Researcher: The target is a bacterial helix-turn-helix transcriptional regulator: MDAFEKVLGRVIAQRRKTVGMSQEAVAFRCKLHPTYISQLERGLKSPTIRVLRLIAEALDTSASELLMAAESEGANRPVDE

The starting design is an antibody Fv, numbered sequentially along each chain: VH: QVQLVQSGAEVKKPGSSVKVSCKASGGSISNSVISWVRQAPGQGLEYLGEVVPIYDFLNYNKKFKGRVTITADKSTSTAYMELSSLRSEDTAVYYCARSDIIGYTLDGPFEYWGQGTMVTVSS VL: DVVMTQSPLSLPVTLGQPASISCRSSQSRGFDIDDIHLNWFQQRPGQSPRRLIYKNSNRDSGVPDRFSGSGSGTDFTLKISRVEAEDVGVYYCMQEHLTSYTFGQGTKLEIK

The two are predicted to dock like this:
């Protein structure tokens, strides 16, 4: 498991909180198990393209926007001092 | 046996608001999806939105852009739908509908329907 | 935006004969096509809608077995094997989306 899954999970969690949804609500809307959303946001799961698109739609965004944010955050992350 | 009983018919002026209630019998609505659908005279069905109380989940049809507010009171097993800034085009029968969550899923939406509430908007 | 198209819009049927109603979704569904959940509702004159079929082909409790649903992808069908007088009404298909639900325009079934 690499650092990208953690960054993507964080991006998804931030978007979810911005739209005001619990992890359970996202799971319900996507027809996924609630534990899966928790694990995904913690970087413990690598979602398929299908699952990422479902989650993005549930969060009123797109998979490309989530991936772009994750790639940008990874590139802009400051070196830990 | 599940029943949904809605509040009575209303006559409203343009620009005002209406709040329709939907009381469920046969148990708590905590683990339910309570949805709202309307039907203009002689027309088809149109989804307005829904609430899932156990998840504090709300969903609205974007067509209505903030004119619809849906709430639920678990202690009375009653859901409410409020439509603001009423227009004559909002004249319709307003239905509530319910589906119960089993585990983490449901067997499709709109399983049980209320009797409908006629809302007439006229000058 | 998804559009659900029903055919026919008006369906006169002789008692005891079969009836068939088609429903087509305009959306190819990019990422959700394998999970399209189509539902069928009946609205008898002067009554609230009643769900007949959920998840494409499952009959609700208390729905007579002369009603059946089938289809996949974007094309779905409701069949009534032998129409009875109580079947008069308007039939709606409805496709589930992640963020909304879209009803077809309705098919009025009449006894001729």
């Amino acid at each position: 498991m690499d650092a990208f899954e953690k960054v993507l999970g964080r991006v998804i969690a931030q978007r979810r909180k911005t739209v005001g949804m619990s992890q359970e609500a996202v799971a319900f809307r996507c027809k996924l198990h609630p534990t899966y959303i928790s694990q995904l946001e913690r970087g413990l799961k690598s979602p398929t393209i299908r699952v990422l698109r479902l989650i993005a739609e549930a969060l009123d965004t797109s998979a490309s926007e989530l991936l772009m944010a994750a790639e940008s955050e990874g590139a802009n992350r400051p070196v830990d001092e | 046996q599940v029943q949904l009983v809605q509040s009575g018919a209303e006559v409203k002026k343009p620009g005002s608001s209406v709040k329709v209630s939907c009381k469920a019998s046969g148990g708590s609505i905590s683990n339910s999806v309570i949805s709202w659908v309307r039907q203009a005279p002689g027309q088809g069905l149109e989804y307005l939105g829904e609430v899932v109380p156990i998840y504090d989940f709300l969903n609205y049809n974007k067509k209505f852009k903030g004119r619809v507010t849906i709430t639920a009171d678990k202690s009375t097993s009653t859901a409410y739908m409020e439509l603001s800034s009423l227009r004559s085009e909002d004249t319709a029968v307003y239905y509530c509908a319910r589906s119960d969550i089993i585990g983490y899923t449901l067997d499709g939406p709109f399983e049980y329907w209320g009797q409908g509430t006629m809302v007439t908007v006229s000058s | 935006d998804v559009v659900m198209t029903q055919s026919p819009l008006s369906l006169p049927v002789t008692l005891g004969q079969p009836a068939s109603i088609s429903c087509r979704s305009s959306q190819s569904r990019g990422f959700d096509i394998d999970d399209i959940h189509l539902n069928w509702f009946q609205q008898r004159p002067g009554q609230s809608p009643r769900r007949l079929i959920y998840k494409n082909s499952n009959r609700d409790s208390g729905v007579p077995d002369r009603f059946s649903g089938s289809g996949s992808g974007t094309d779905f069908t409701l069949k009534i094997s032998r129409v009875e007088a109580e079947d008069v009404g308007v039939y709606y298909c409805m496709q589930e989306h992640l963020t909304s639900y879209t009803f077809g325009q309705g098919t009025k079934l009449e006894i001729k």

How does it sit?

Modeller: Every structure and outcome here is a computed prediction, not a laboratory measurement. Heavy-chain V33, V52, Y55, I101 and L106 gather around target F28, on a helix. Heavy-chain F57 lies against target M21, A25 and R29, and heavy-chain Y104 meets target P34. Light-chain E96 forms a salt bridge with target K31, while light-chain F31 and L98 rest on the target helix carrying L54.

Researcher: Call the best design so far the parent sequence. Say whether heavy-chain Y104K raises binding.

Modeller: It doesn't; predicted binding falls sharply. The CDR-H3 tyrosine rests against target P34, and with lysine no reliable pose emerges. A flexible, charged chain probably cannot replace a flat ring against proline.

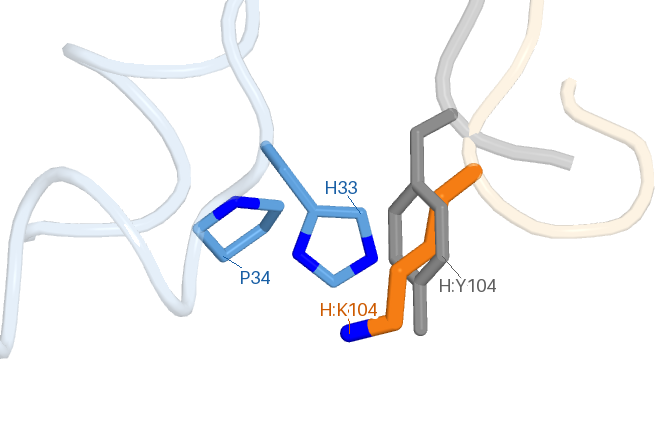
Heavy-chain Y104K beside target H33 and P34, with the old side chain gray, the new one orange and target residues blue. The close-ups each come from a single predicted structure, whose polar contacts are dashed; the text counts only contacts that most of the models share.

Researcher: Is the heavy-chain Y55L/F57W variant worse at binding than the parent sequence?

Modeller: Yes, it is predicted to be far worse. These CDR-H2 rings together cover target M21, E24, A25, F28 and R29, and the variant cannot be placed with confidence. Losing one ring or enlarging the other could spoil the fit; this trial cannot separate them.

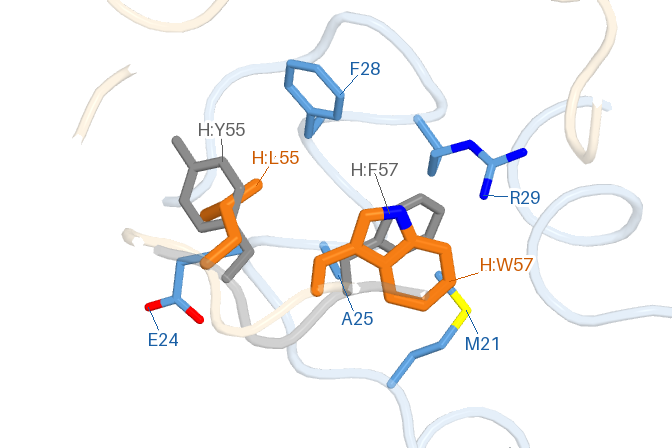
Heavy-chain Y55L/F57W with target M21, E24, A25, F28 and R29.

Researcher: Suppose light-chain D34E/L98W were present. Would this become a poorer binder?

Modeller: Yes, a poorer one in the prediction. Light-chain D34 has no lasting target contact, whereas L98, in CDR-L3, nestles among target R29, L54, E57 and A58. Tryptophan may be too bulky there, but the variant's pose is uncertain and either mutation could contribute.

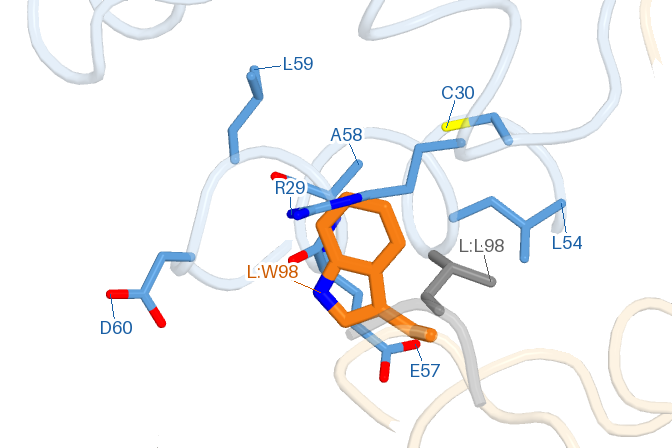
Light-chain L98W, laid onto the earlier design's pose, near target R29, L54, E57 and A58.

Researcher: Light-chain D32R: good idea or bad idea for binding?

Modeller: Neither, really. Predicted binding holds steady, so the parent sequence stays. The CDR-L1 aspartate has no stable partner, and arginine only grazes target R53. That may be why reversing the charge matters so little.

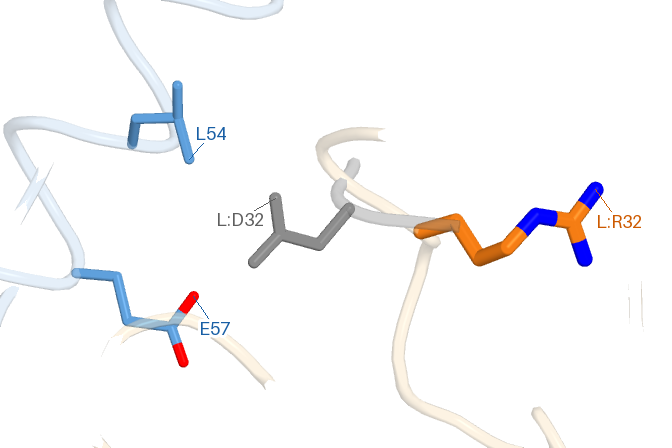
Light-chain D32R with target L54 and E57.

Researcher: Briefly, what is the expected effect of light-chain H97Y?

Modeller: It is expected to enhance binding. This CDR-L3 histidine makes no consistent contact, but tyrosine reaches target E57. Light-chain D35 also gains a salt bridge with target R50 and contact with L54, which light-chain L98 gives up, and heavy-chain F57 meets target F28. The longer aromatic side chain seems to help seat its neighbours. H97Y joins the parent sequence.

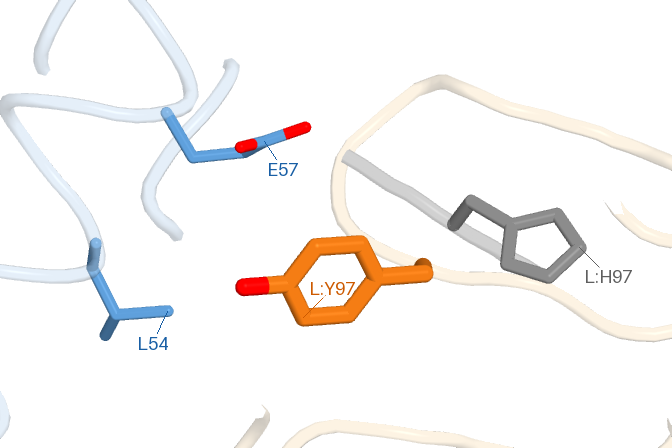
Light-chain H97Y with target L54 and E57.

Researcher: What happens to affinity when heavy-chain F57Y is introduced?

Modeller: Modelled affinity holds steady. Tyrosine keeps the ring's contacts with target A25, F28 and R29, adds M21 and hydrogen-bonds to R29. Meanwhile light-chain L98 regains target L54, and light-chain T99 loses target F28. The hydroxyl appears tolerated without net benefit, so phenylalanine stays.

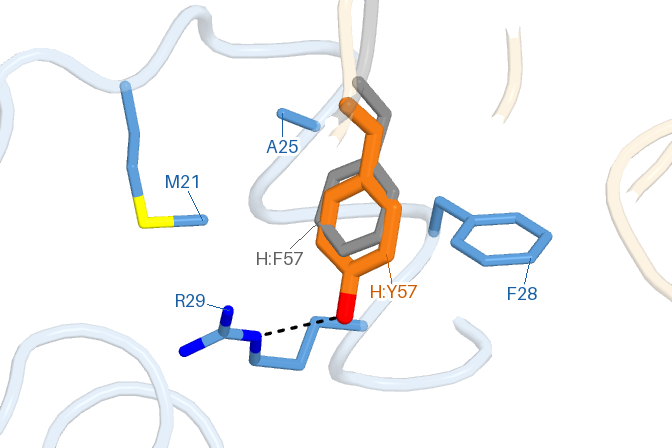
Heavy-chain F57Y with target M21, A25, F28 and R29.

Researcher: Say whether heavy-chain Y55K raises binding.

Modeller: It doesn't; it greatly lowers predicted binding. Tyrosine lies against target E24 and F28, while the lysine variant finds no convincing placement. Pairing lysine with that glutamate might look attractive, but the ring's broad surface probably matters more. That also fits the earlier variant containing Y55L.

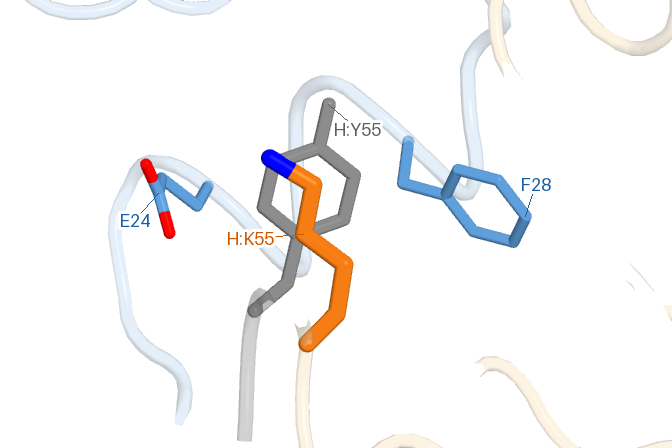
Heavy-chain Y55K with target E24 and F28.

Researcher: Is heavy-chain I101T/light-chain F31N worse at binding than the parent sequence?

Modeller: Yes, far worse, as computed. Heavy-chain I101 presses against target F28, and the smaller, polar threonine lets go. Heavy-chain Y104 also loses target L32. Light-chain position 31 only brushes target R53 with either side chain. Lost hydrophobic contact in CDR-H3 is a plausible cause, though neither mutation is tested alone.

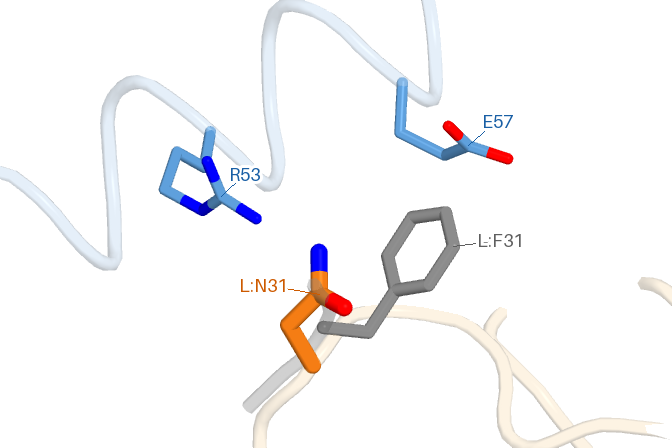
Light-chain F31N with target R53 and E57.

Researcher: Suppose heavy-chain V33T were present. Would this become a poorer binder?

Modeller: No, it is predicted to be about as good as before. In CDR-H1, valine's contact with target F28 becomes marginal with threonine, and light-chain T99 loses that ring too. Threonine's similar size and branching may keep the site intact enough. The parent sequence keeps valine.

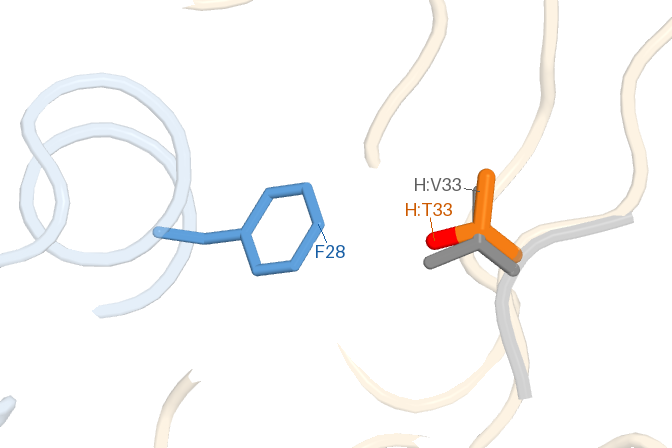
Heavy-chain V33T with target F28.

Researcher: Heavy-chain Y104L: good idea or bad idea for binding?

Modeller: Bad idea; predicted binding drops steeply. Tyrosine now spans target L32, H33 and P34. Leucine retains H33 and P34 but misses L32, and light-chain T99 loses target F28. Since both lysine and leucine fare badly, this patch seems to need a broad ring, beyond mere hydrophobicity.

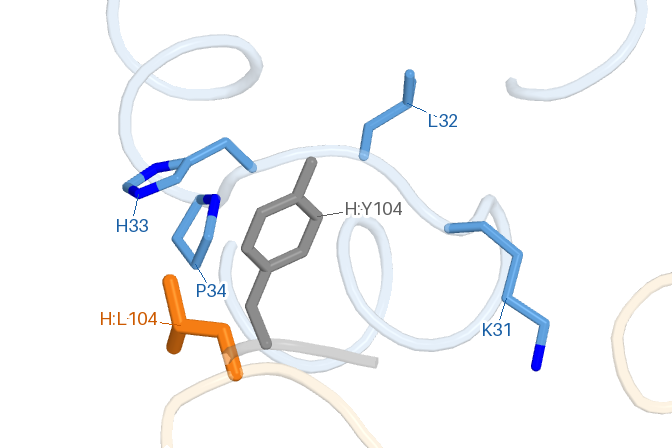
Heavy-chain Y104L with target K31, L32, H33 and P34.

Researcher: In short, what is the expected effect of heavy-chain V33F?

Modeller: It is expected to diminish binding. Phenylalanine contacts target F28 as valine does, but heavy-chain L106 loses that ring. Light-chain G30 loses its backbone hydrogen bond to target R53, and light-chain L98 leaves target R29, although light-chain D35 gains packing against target R50. With threonine tolerated here, the likely problem is bulk nudging the interface out of register.

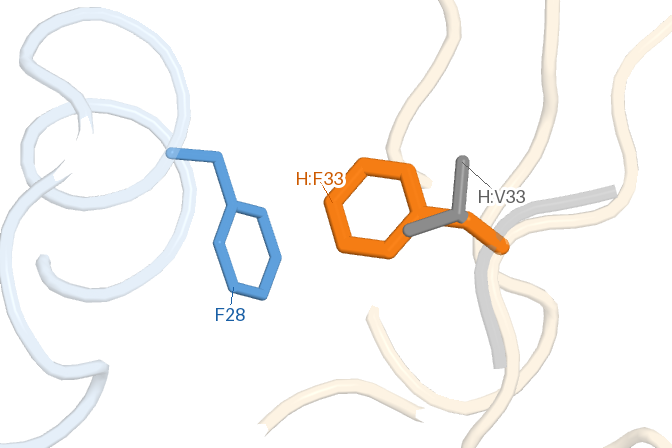
Heavy-chain V33F beside target F28, with the old binder laid onto the new pose.

Researcher: What happens to affinity when light-chain L98N is introduced?

Modeller: Computed affinity falls a long way. Leucine sits against target R29, E57 and A58. With asparagine the binder adopts a different pose, where that residue merely skims target A25 and F28. Leucine probably anchors CDR-L3 against nonpolar surface, including the carbon stems of charged side chains, which a short polar amide suits poorly.

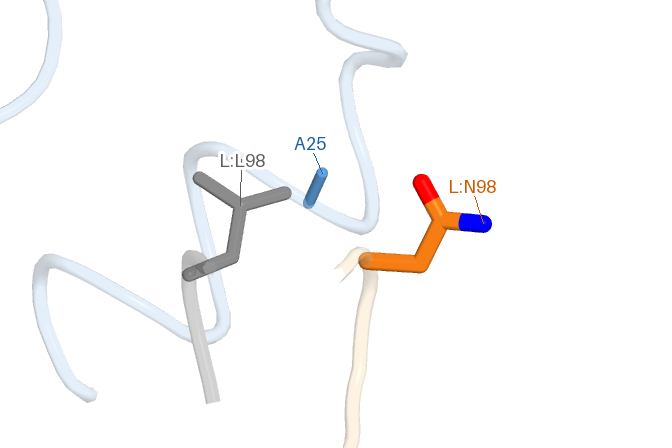
Light-chain L98N near target A25, with the old binder laid onto the new pose.

Researcher: Say whether light-chain S100R raises binding.

Modeller: It does, in the prediction. The CDR-L3 serine has no persistent contact, whereas arginine forms salt bridges with target E57 and D60 and hydrogen-bonds to the E57 backbone. Light-chain L98 also picks up target C30 and L54. The arginine comes close to positively charged target R29, but the acidic partners apparently outweigh that repulsion. S100R is carried forward.

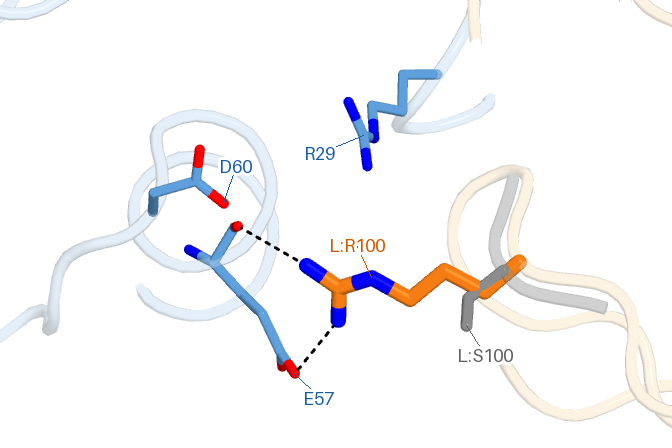
Light-chain S100R with target R29, E57 and D60.

Researcher: Is heavy-chain L106T/light-chain E96D worse at binding than the parent sequence?

Modeller: No, it is predicted to be better, and both mutations are kept. Heavy-chain L106 leans on target F28, which threonine scarcely reaches. Light-chain D96 preserves the salt bridge to target K31 with a shorter side chain, and light-chain D35 gains packing against target R50. The contacts do not clearly explain the gain, and neither mutation can be credited alone.

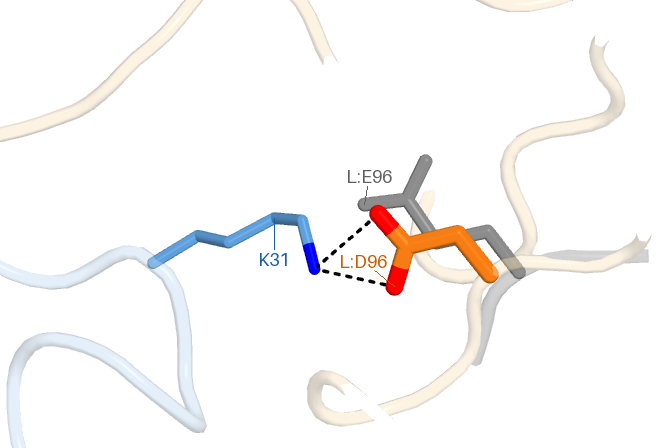
Light-chain E96D with target K31.

Researcher: Suppose heavy-chain F57A were present. Would this become a poorer binder?

Modeller: Yes, a much poorer one, as modelled. Phenylalanine covers target M21, A25 and F28, while alanine reaches only A25. A salt bridge gained between heavy-chain K62 and target D60 does not compensate. Since tyrosine is tolerated, the missing ring surface is the likely cost. Phenylalanine stays.

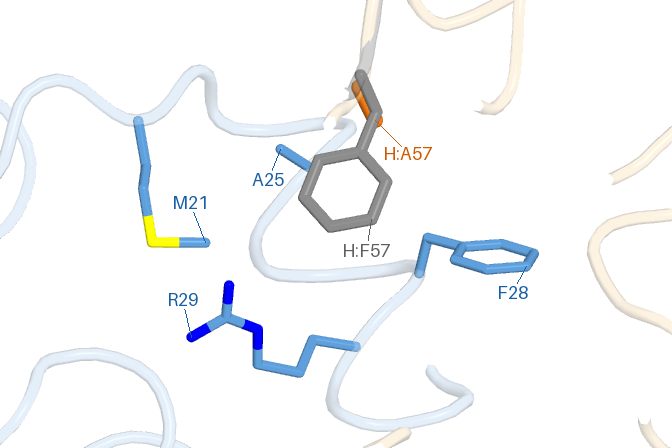
Heavy-chain F57A with target M21, A25, F28 and R29.

Researcher: Which design is best overall?

Modeller: The one with heavy-chain L106T and light-chain E96D/H97Y/S100R. It is predicted to bind far better than the start, with a confidently modelled interface. Its sequence is: VH: QVQLVQSGAEVKKPGSSVKVSCKASGGSISNSVISWVRQAPGQGLEYLGEVVPIYDFLNYNKKFKGRVTITADKSTSTAYMELSSLRSEDTAVYYCARSDIIGYTTDGPFEYWGQGTMVTVSS VL: DVVMTQSPLSLPVTLGQPASISCRSSQSRGFDIDDIHLNWFQQRPGQSPRRLIYKNSNRDSGVPDRFSGSGSGTDFTLKISRVEAEDVGVYYCMQDYLTRYTFGQGTKLEIK

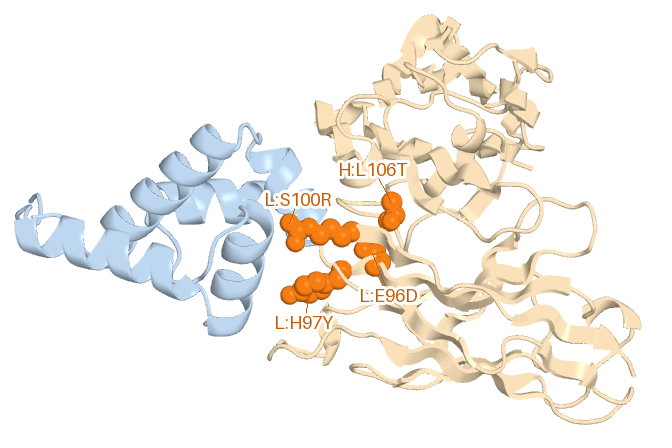
The whole final complex, with the target pale blue, the binder pale orange and side chains that differ from the start as orange spheres.

Researcher: What does this target want from a binder?

Modeller: The predictions favor a largely hydrophobic cradle for target F28, built from heavy-chain V33, V52, Y55, F57 and I101. On that chain, they favor a small residue at 33, tyrosine at 55, and phenylalanine or tyrosine at 57, plus tyrosine at 104 to cover target L32, H33 and P34.

On the light chain, they favor an acid at 96 for target K31, tyrosine at 97 against target L54 and E57, leucine at 98 between target R29 and E57, and arginine at 100 reaching target D60 and the E57 backbone. Light-chain D35 adds a salt bridge to target R50.

They argue against replacing those heavy-chain rings with charged, aliphatic or tiny side chains, crowding heavy-chain position 33, or putting a short polar residue at light-chain position 98. Added charge looks most useful where it reaches a partner without sacrificing existing packing.